# Exploring a minibinder for the Cytophagales Rho-binding antiterminator

The target, a Rho-binding antiterminator from Cytophagales: MSTDYTPIDCHFYDLLEAAATLRRRVDLQYFNDLRQLCLASGVIDTLLVRDKVEYMRLKSGEEIRLDHIIRLDDTPAPAYADFPDFSLGC

The starting 68-residue minibinder: SRYEEVLEKLKNGIAIMGNFTVRKLSENFYKVLWVPEPKDGPYIEIFIDAPPKEMAEKFKIIVKRLSQ

Backbone model:
Amino acid sequence: MSTDYTPIDCHFYDLLEAAATLRRRVDLQYFNDLRQLCLASGVIDTLLVRDKVEYMRLKSGEEIRLDHIIRLDDTPAPAYADFPDFSLGC
Amino acid sequence: SRYEEVLEKLKNGIAIMGNFTVRKLSENFYKVLWVPEPKDGPYIEIFIDAPPKEMAEKFKIIVKRLSQ
């Protein structure tokens, strides 16, 4: 199956990498591979490449394409600057 | 089936299945909450915009994916 992955902005990538290295808990908004909007809270396990596509794996086991990440904490990915926020539960 | 039980329990607004909680937010709009660790741990919320039977099918796929 071919992928239409587009590499993300390098500064946003650096934010993801820094959060992963620091093992800090992050709040994420993203679309999963079933095109469902997701909000997640947890620690990043690693950033990885599979079949030329970059992913984030959370400690929970969820794998997220980097180009499907809408927001890290309070920082929107540049490609999603106008996307509305959802709260991470109450 | 266990997914038909989920639909029945959602008539009371919430259905719990293991580490998953399904809540009806509005007509044809649901939230699945997955908490793999006890309280105050990591979690994932997944929003599903679908009629009840389609929501149940999508929930089945989510459970399969996150439960391995």
């Amino acid at each position: 199956m071919s992928t239409d992955y587009t590499p993300i902005d390098c500064h946003f990538y650096d934010l993801l990498e820094a959060a992963a290295t620091l093992r800090r808990r992050v709040d994420l908004q993203y679309f999963n591979d079933l095109r469902q909007l997701c909000l997640a809270s947890g620690v990043i396990d690693t950033l990885l490449v599979r079949d030329k596509v970059e992913y984030m794996r959370l400690k929970s086991g969820e794998e997220i394409r980097l180009d499907h990440i809408i927001r890290l904490d309070d920082t929107p990915a540049p490609a999603y600057a106008d996307f509305p926020d959802f709260s991470l539960g109450c | 089936s266990r997914y038909e039980e989920v639909l029945e329990k959602l008539k009371n607004g919430i259905a719990i299945m293991g580490n998953f909680t399904v809540r009806k937010l509005s007509e044809n709009f649901y939230k699945v909450l997955w908490v793999p660790e006890p309280k105050d741990g990591p979690y994932i919320e997944i929003f599903i915009d679908a009629p009840p039977k389609e929501m149940a099918e999508k929930f089945k796929i989510i459970v399969k994916r996150l439960s391995q």

The site centres on a target strand whose S41, L39 and L37 form backbone hydrogen bonds with Y43, E45 and F47 in the binder's fourth strand. Nearby, a binder loop meets target R25, and the binder's second helix rests against target L34. All structures and binding outcomes here are computed, not measured.

## E45→D

Binder E45 pairs with target L39 through its backbone. Is the design a worse binder after this mutation?

Prediction: Yes, it binds far worse, with no reliable pose. Aspartate suits strands poorly, which may disrupt the pairing.

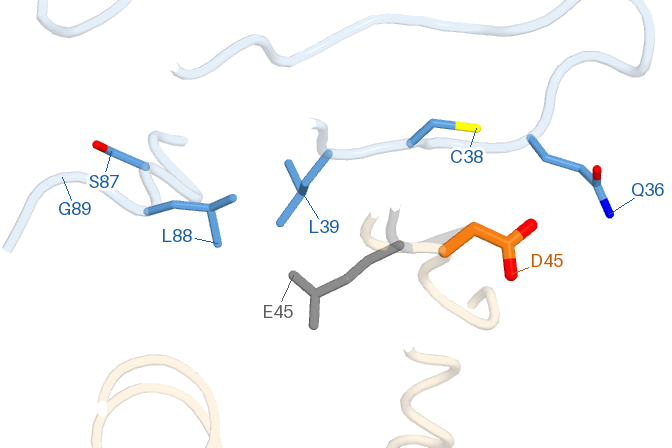
E45→D near target C38 and L39, with the old side chain gray, the new one orange and target residues blue. Dashes in these pictures mark polar contacts in a single prediction; a bond that most other predictions lack is treated as absent in the text.

## E45→K/K58→L

This variant reverses the charge of binder E45 and replaces helix residue K58, which grazes target Q36. How does it compare with the current lead, still the starting design?

Prediction: It probably underperforms by a wide margin. No convincing complex emerges, and neither mutation can be blamed alone.

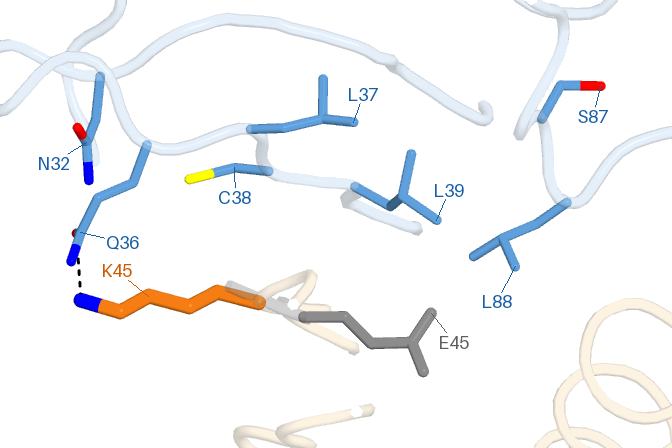
E45→K near target C38 and L39.

## R65→K

Binder R65, in the second helix, leans on target L34. Where does a lysine variant land relative to the current lead?

Prediction: Below it, with uncertain placement. Lysine keeps the charge, suggesting that arginine's reach or flat tip matters.

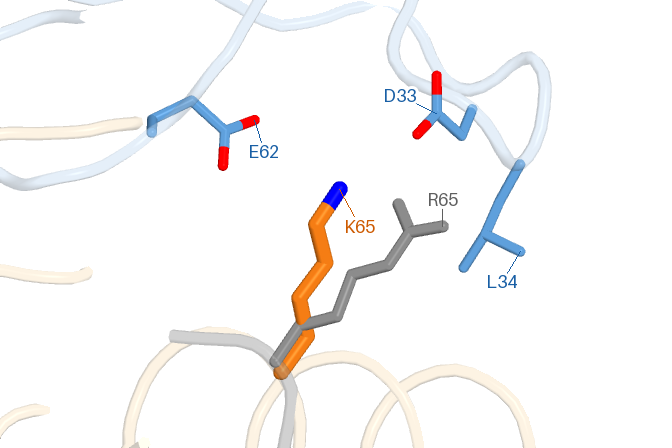
R65→K near target D33, L34 and E62.

## R65→H

Histidine now replaces the same arginine beside target L34. Does this variant bind more tightly?

Prediction: No, binding is weaker, and the pose is unresolved. The shorter ring may not reach the leucine.

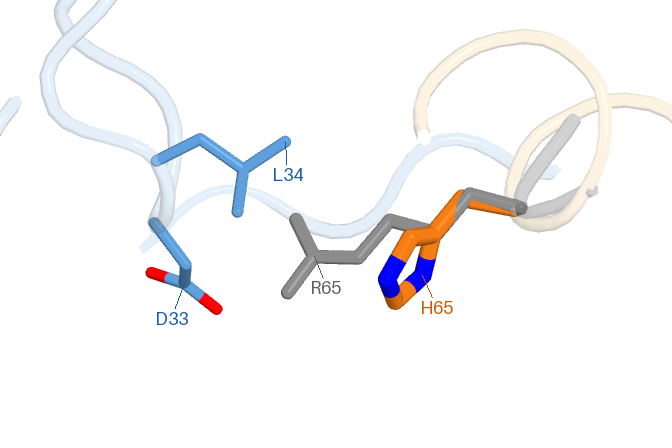
R65→H overlaid on the lead's pose, near target D33 and L34.

## P36→L

Binder P36 sits in a loop and brushes target S60. What is the binding outcome of leucine here?

Prediction: A large reduction, with no dependable docking. Proline's rigidity may shape the loop that approaches the target.

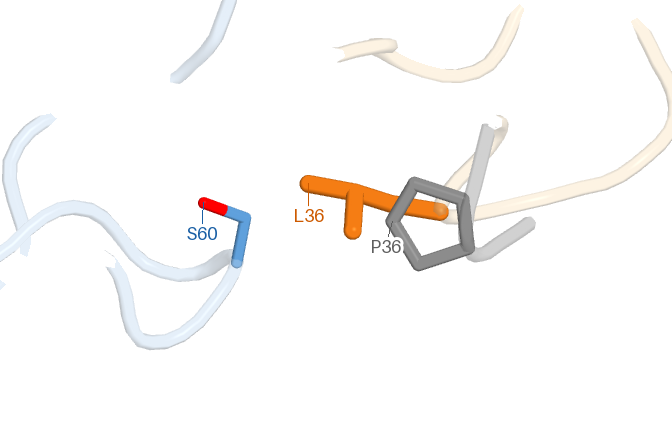
P36→L overlaid on the lead's pose, near target S60.

## D40→Q/E45→Q

Binder loop residue D40 makes a backbone hydrogen bond to target R25, while binder E45 pairs with target L39. Are two glutamines likely to make the binder stickier?

Prediction: No, likely far less sticky, and no clear pose remains. Two negative charges disappear together, so their effects cannot be separated.

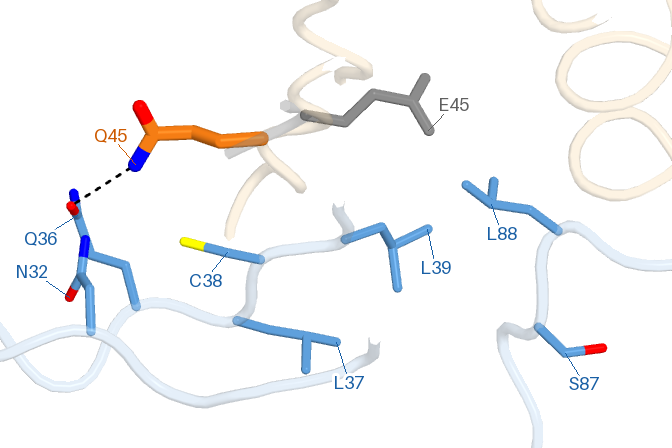
E45→Q near target C38 and L39.

## K58→N

Binder K58 only skims target Q36 from the second helix. Does asparagine make a worse binder?

Prediction: No, it binds far better. N58 hydrogen-bonds to target Q36, probably because its short amide is well placed to meet the glutamine. This variant becomes the current lead.

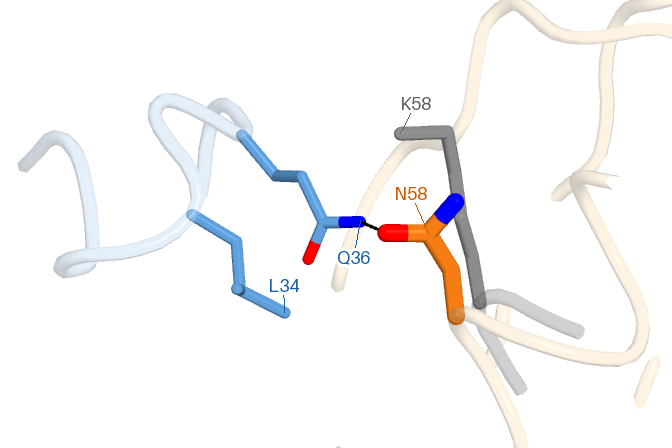
K58→N near target L34 and Q36.

## K31→E

Binder K31, in the third strand, lightly contacts target C90. How does glutamate compare?

Prediction: It probably underperforms the current lead badly, with no trustworthy pose. The new acid may be repelled by the target, which is negatively charged overall.

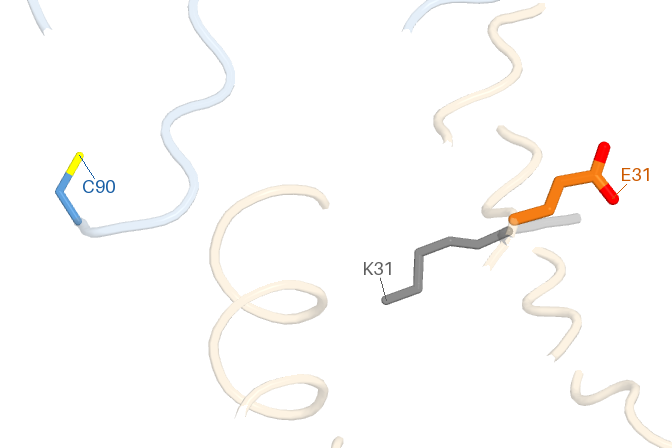
K31→E near target C90.

## P42→D/P52→E

Binder loop residue P42 rests on target S60, while binder P52, in the second helix, has no lasting target contact. Where does this variant land?

Prediction: Above the current lead, which it replaces. D42 forms a salt bridge with target R25 and nestles against target G42, while E52 stays off the interface. Hydrogen bonds from binder G41 to target R25 and binder N58 to target Q36 are lost. The charge pair plausibly outweighs them, though neither mutation is tested alone.

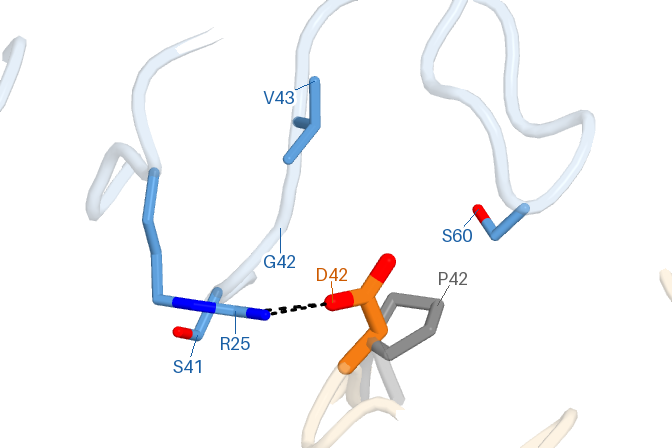
P42→D near target R25, G42 and S60.

## A50→D

Binder A50 lies in a loop without persistent target contact. Does aspartate tighten binding?

Prediction: No, binding is much weaker, and the placement is uncertain. Contacts do not explain this; the charge might disturb the binder's fold.

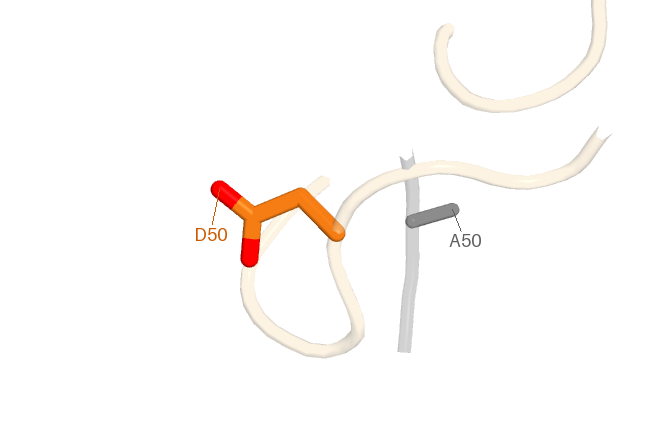
A50→D overlaid on the lead's pose, with no target residue nearby.

## S26→G

Binder S26 sits in the second strand, away from the interface. What does glycine do to binding?

Prediction: No meaningful shift. G26 also stays clear of the target, and the current lead keeps serine.

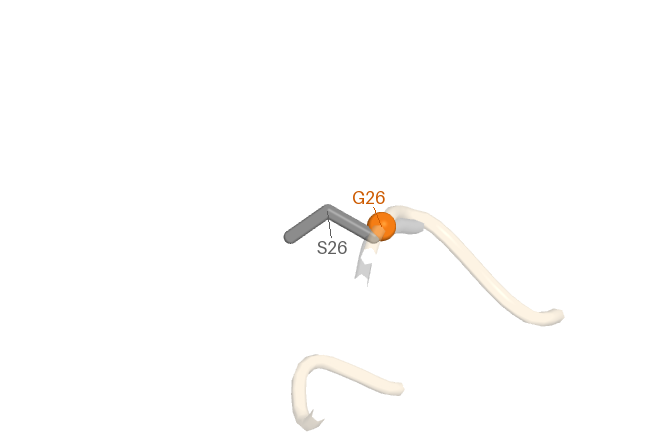
S26→G, with no target residue nearby.

## Y43→E

Binder Y43 lies against target S41 and pairs with its backbone. Is glutamate likely to be stickier?

Prediction: No, likely far less sticky, with no credible complex. Glutamate may cover the serine poorly or bring an unwelcome charge.

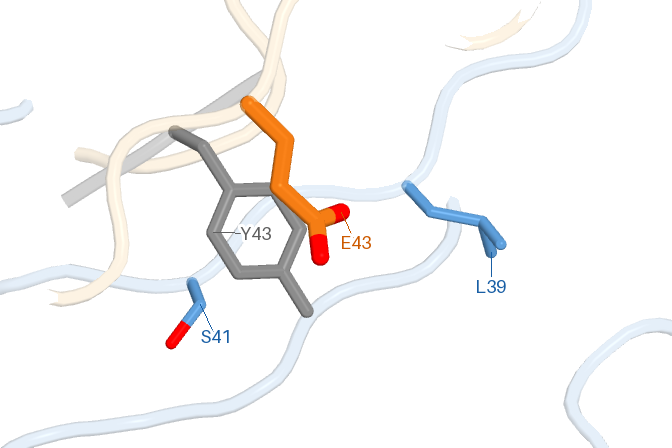
Y43→E overlaid on the lead's pose, near target L39 and S41.

## F47→Y/A50→D

Binder F47 pairs with target L37 and presses against target L39 and F86; binder A50 has no regular target partner. Is this variant a worse binder?

Prediction: Yes, far worse, without a settled pose. A50→D alone also falls far behind, so tyrosine's effect remains unknown.

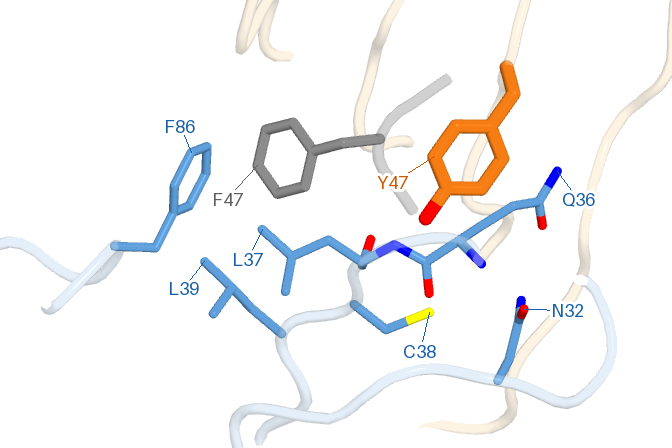
F47→Y overlaid on the lead's pose, near target L37, L39 and F86.

## A56→L

Binder A56, in the second helix, sits off the interface. How does leucine compare?

Prediction: It probably outperforms the current lead, and is carried forward. L56 has no lasting target contact either, but binder N58 regains its hydrogen bond to target Q36, and binder I61 settles against target L34. Leucine may position the helix through better internal packing.

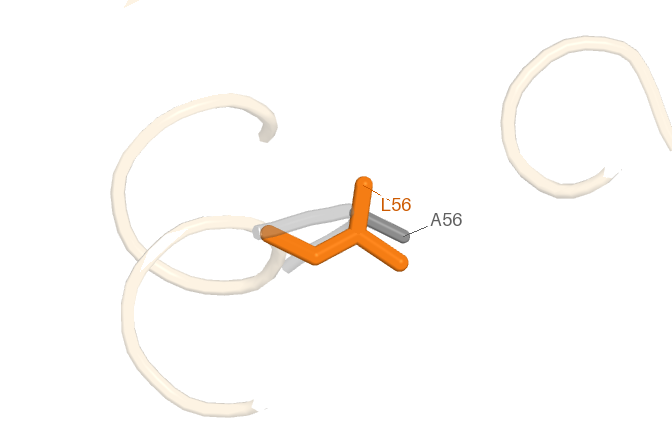
A56→L, with no target residue nearby.

## R65→F

Binder R65 still leans on target L34. Where does a phenylalanine variant land?

Prediction: Below the current lead. F65 holds no consistent target contact. Although hydrophobic, the ring presumably lacks arginine's flexible reach.

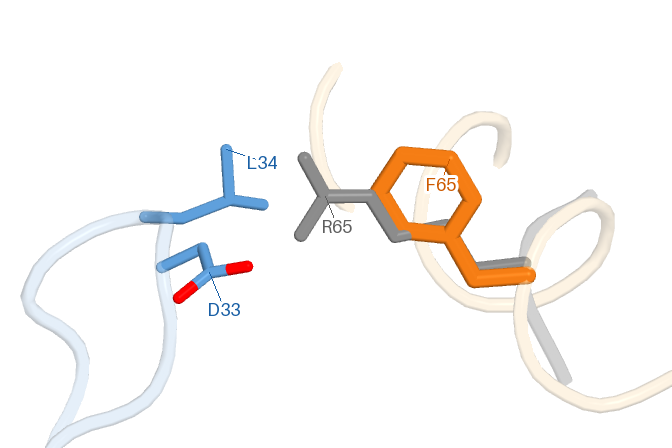
R65→F near target D33 and L34.

## L66→Q

Binder L66, late in the second helix, grazes target E62. Does the glutamine variant bind more tightly?

Prediction: No, binding is much weaker, with no reliable docking. So faint a contact hardly explains this; leucine may help hold the helix against the binder's sheet.

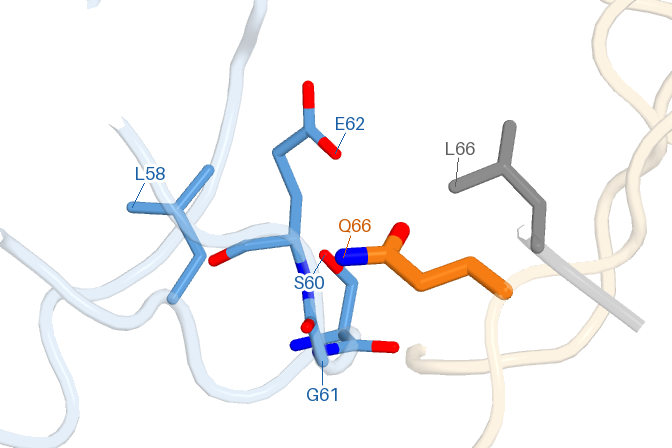
L66→Q overlaid on the lead's pose, near target S60 and E62.

## Y43→E/L66→T

Binder Y43 pairs with and covers target S41, while binder L66 brushes target E62. What is the outcome of replacing both?

Prediction: A large reduction in binding, with the pose unresolved. Y43→E could account for it, leaving threonine's role unclear.

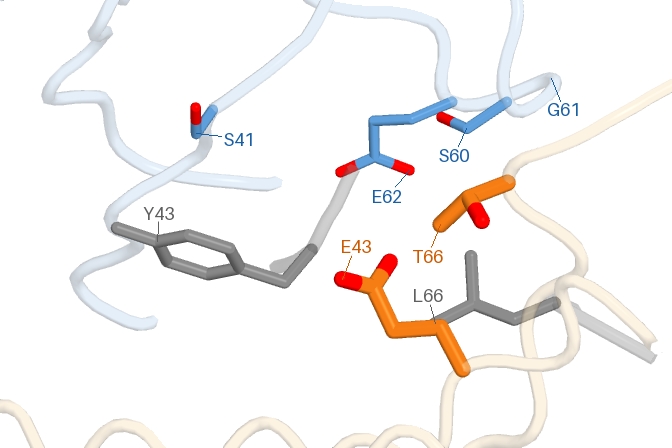
Y43→E/L66→T overlaid on the lead's pose, near target S41 and E62.

## Y43→R/I61→V

Binder Y43 lies on target S41, and binder helix residue I61 on target L34. Is this variant likely to be stickier?

Prediction: No, likely unchanged, so the current lead stays. R43 and V61 preserve those contacts, including the backbone pairing, although binder D42 loses its packing against target G42. Arginine's long stem may stand in for the ring, and valine remains hydrophobic.

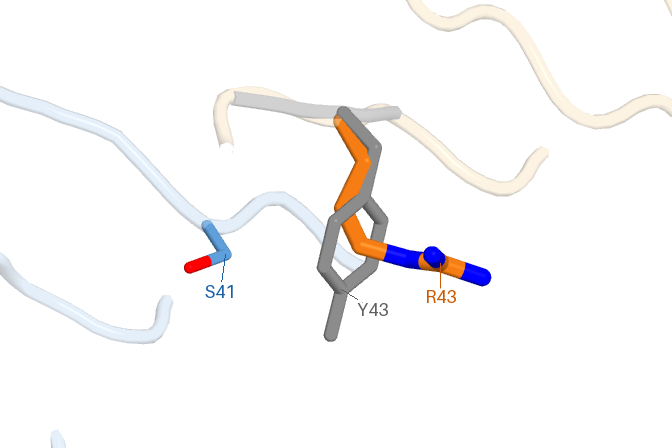
Y43→R near target S41.

## What the target wants

The best design carries P42→D/P52→E/A56→L/K58→N and is predicted to bind far better than the start, with a confidently modelled interface.

Its sequence: SRYEEVLEKLKNGIAIMGNFTVRKLSENFYKVLWVPEPKDGDYIEIFIDAPEKEMLENFKIIVKRLSQ

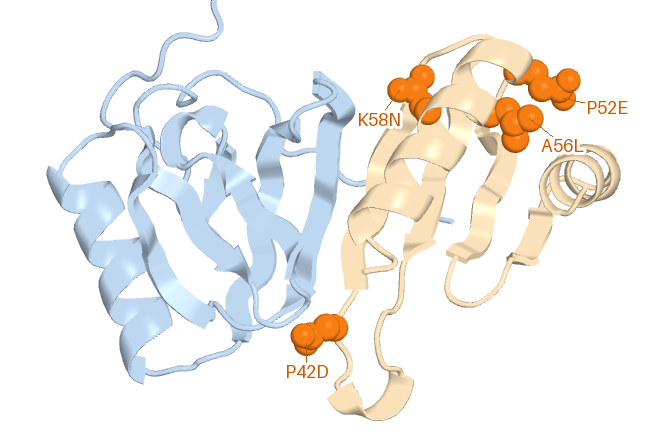
The final complex, with the target pale blue, the binder pale orange and changed side chains as orange spheres.

The predictions favor a binder strand that pairs through positions 43, 45 and 47 with target S41, L39 and L37. Glutamate is preferred over aspartate at binder position 45, and tyrosine, or apparently arginine, suits 43. Hydrophobic binder residues supply packing: W34 on target S60, I44 on target E62, I46 on target Q36 and C38, and F47 on target L39 and F86, though none is varied alone.

Around that strand, they favor asparagine at binder position 58 for target Q36, a branched hydrophobic residue at 61 and arginine at 65 for target L34, and probably aspartate at 42 for target R25. Leucine at 56 seems to help indirectly. They disfavor acids at binder positions 31, 43 and 50, leucine at 36 and glutamine at 66, so even residues with little target contact deserve care.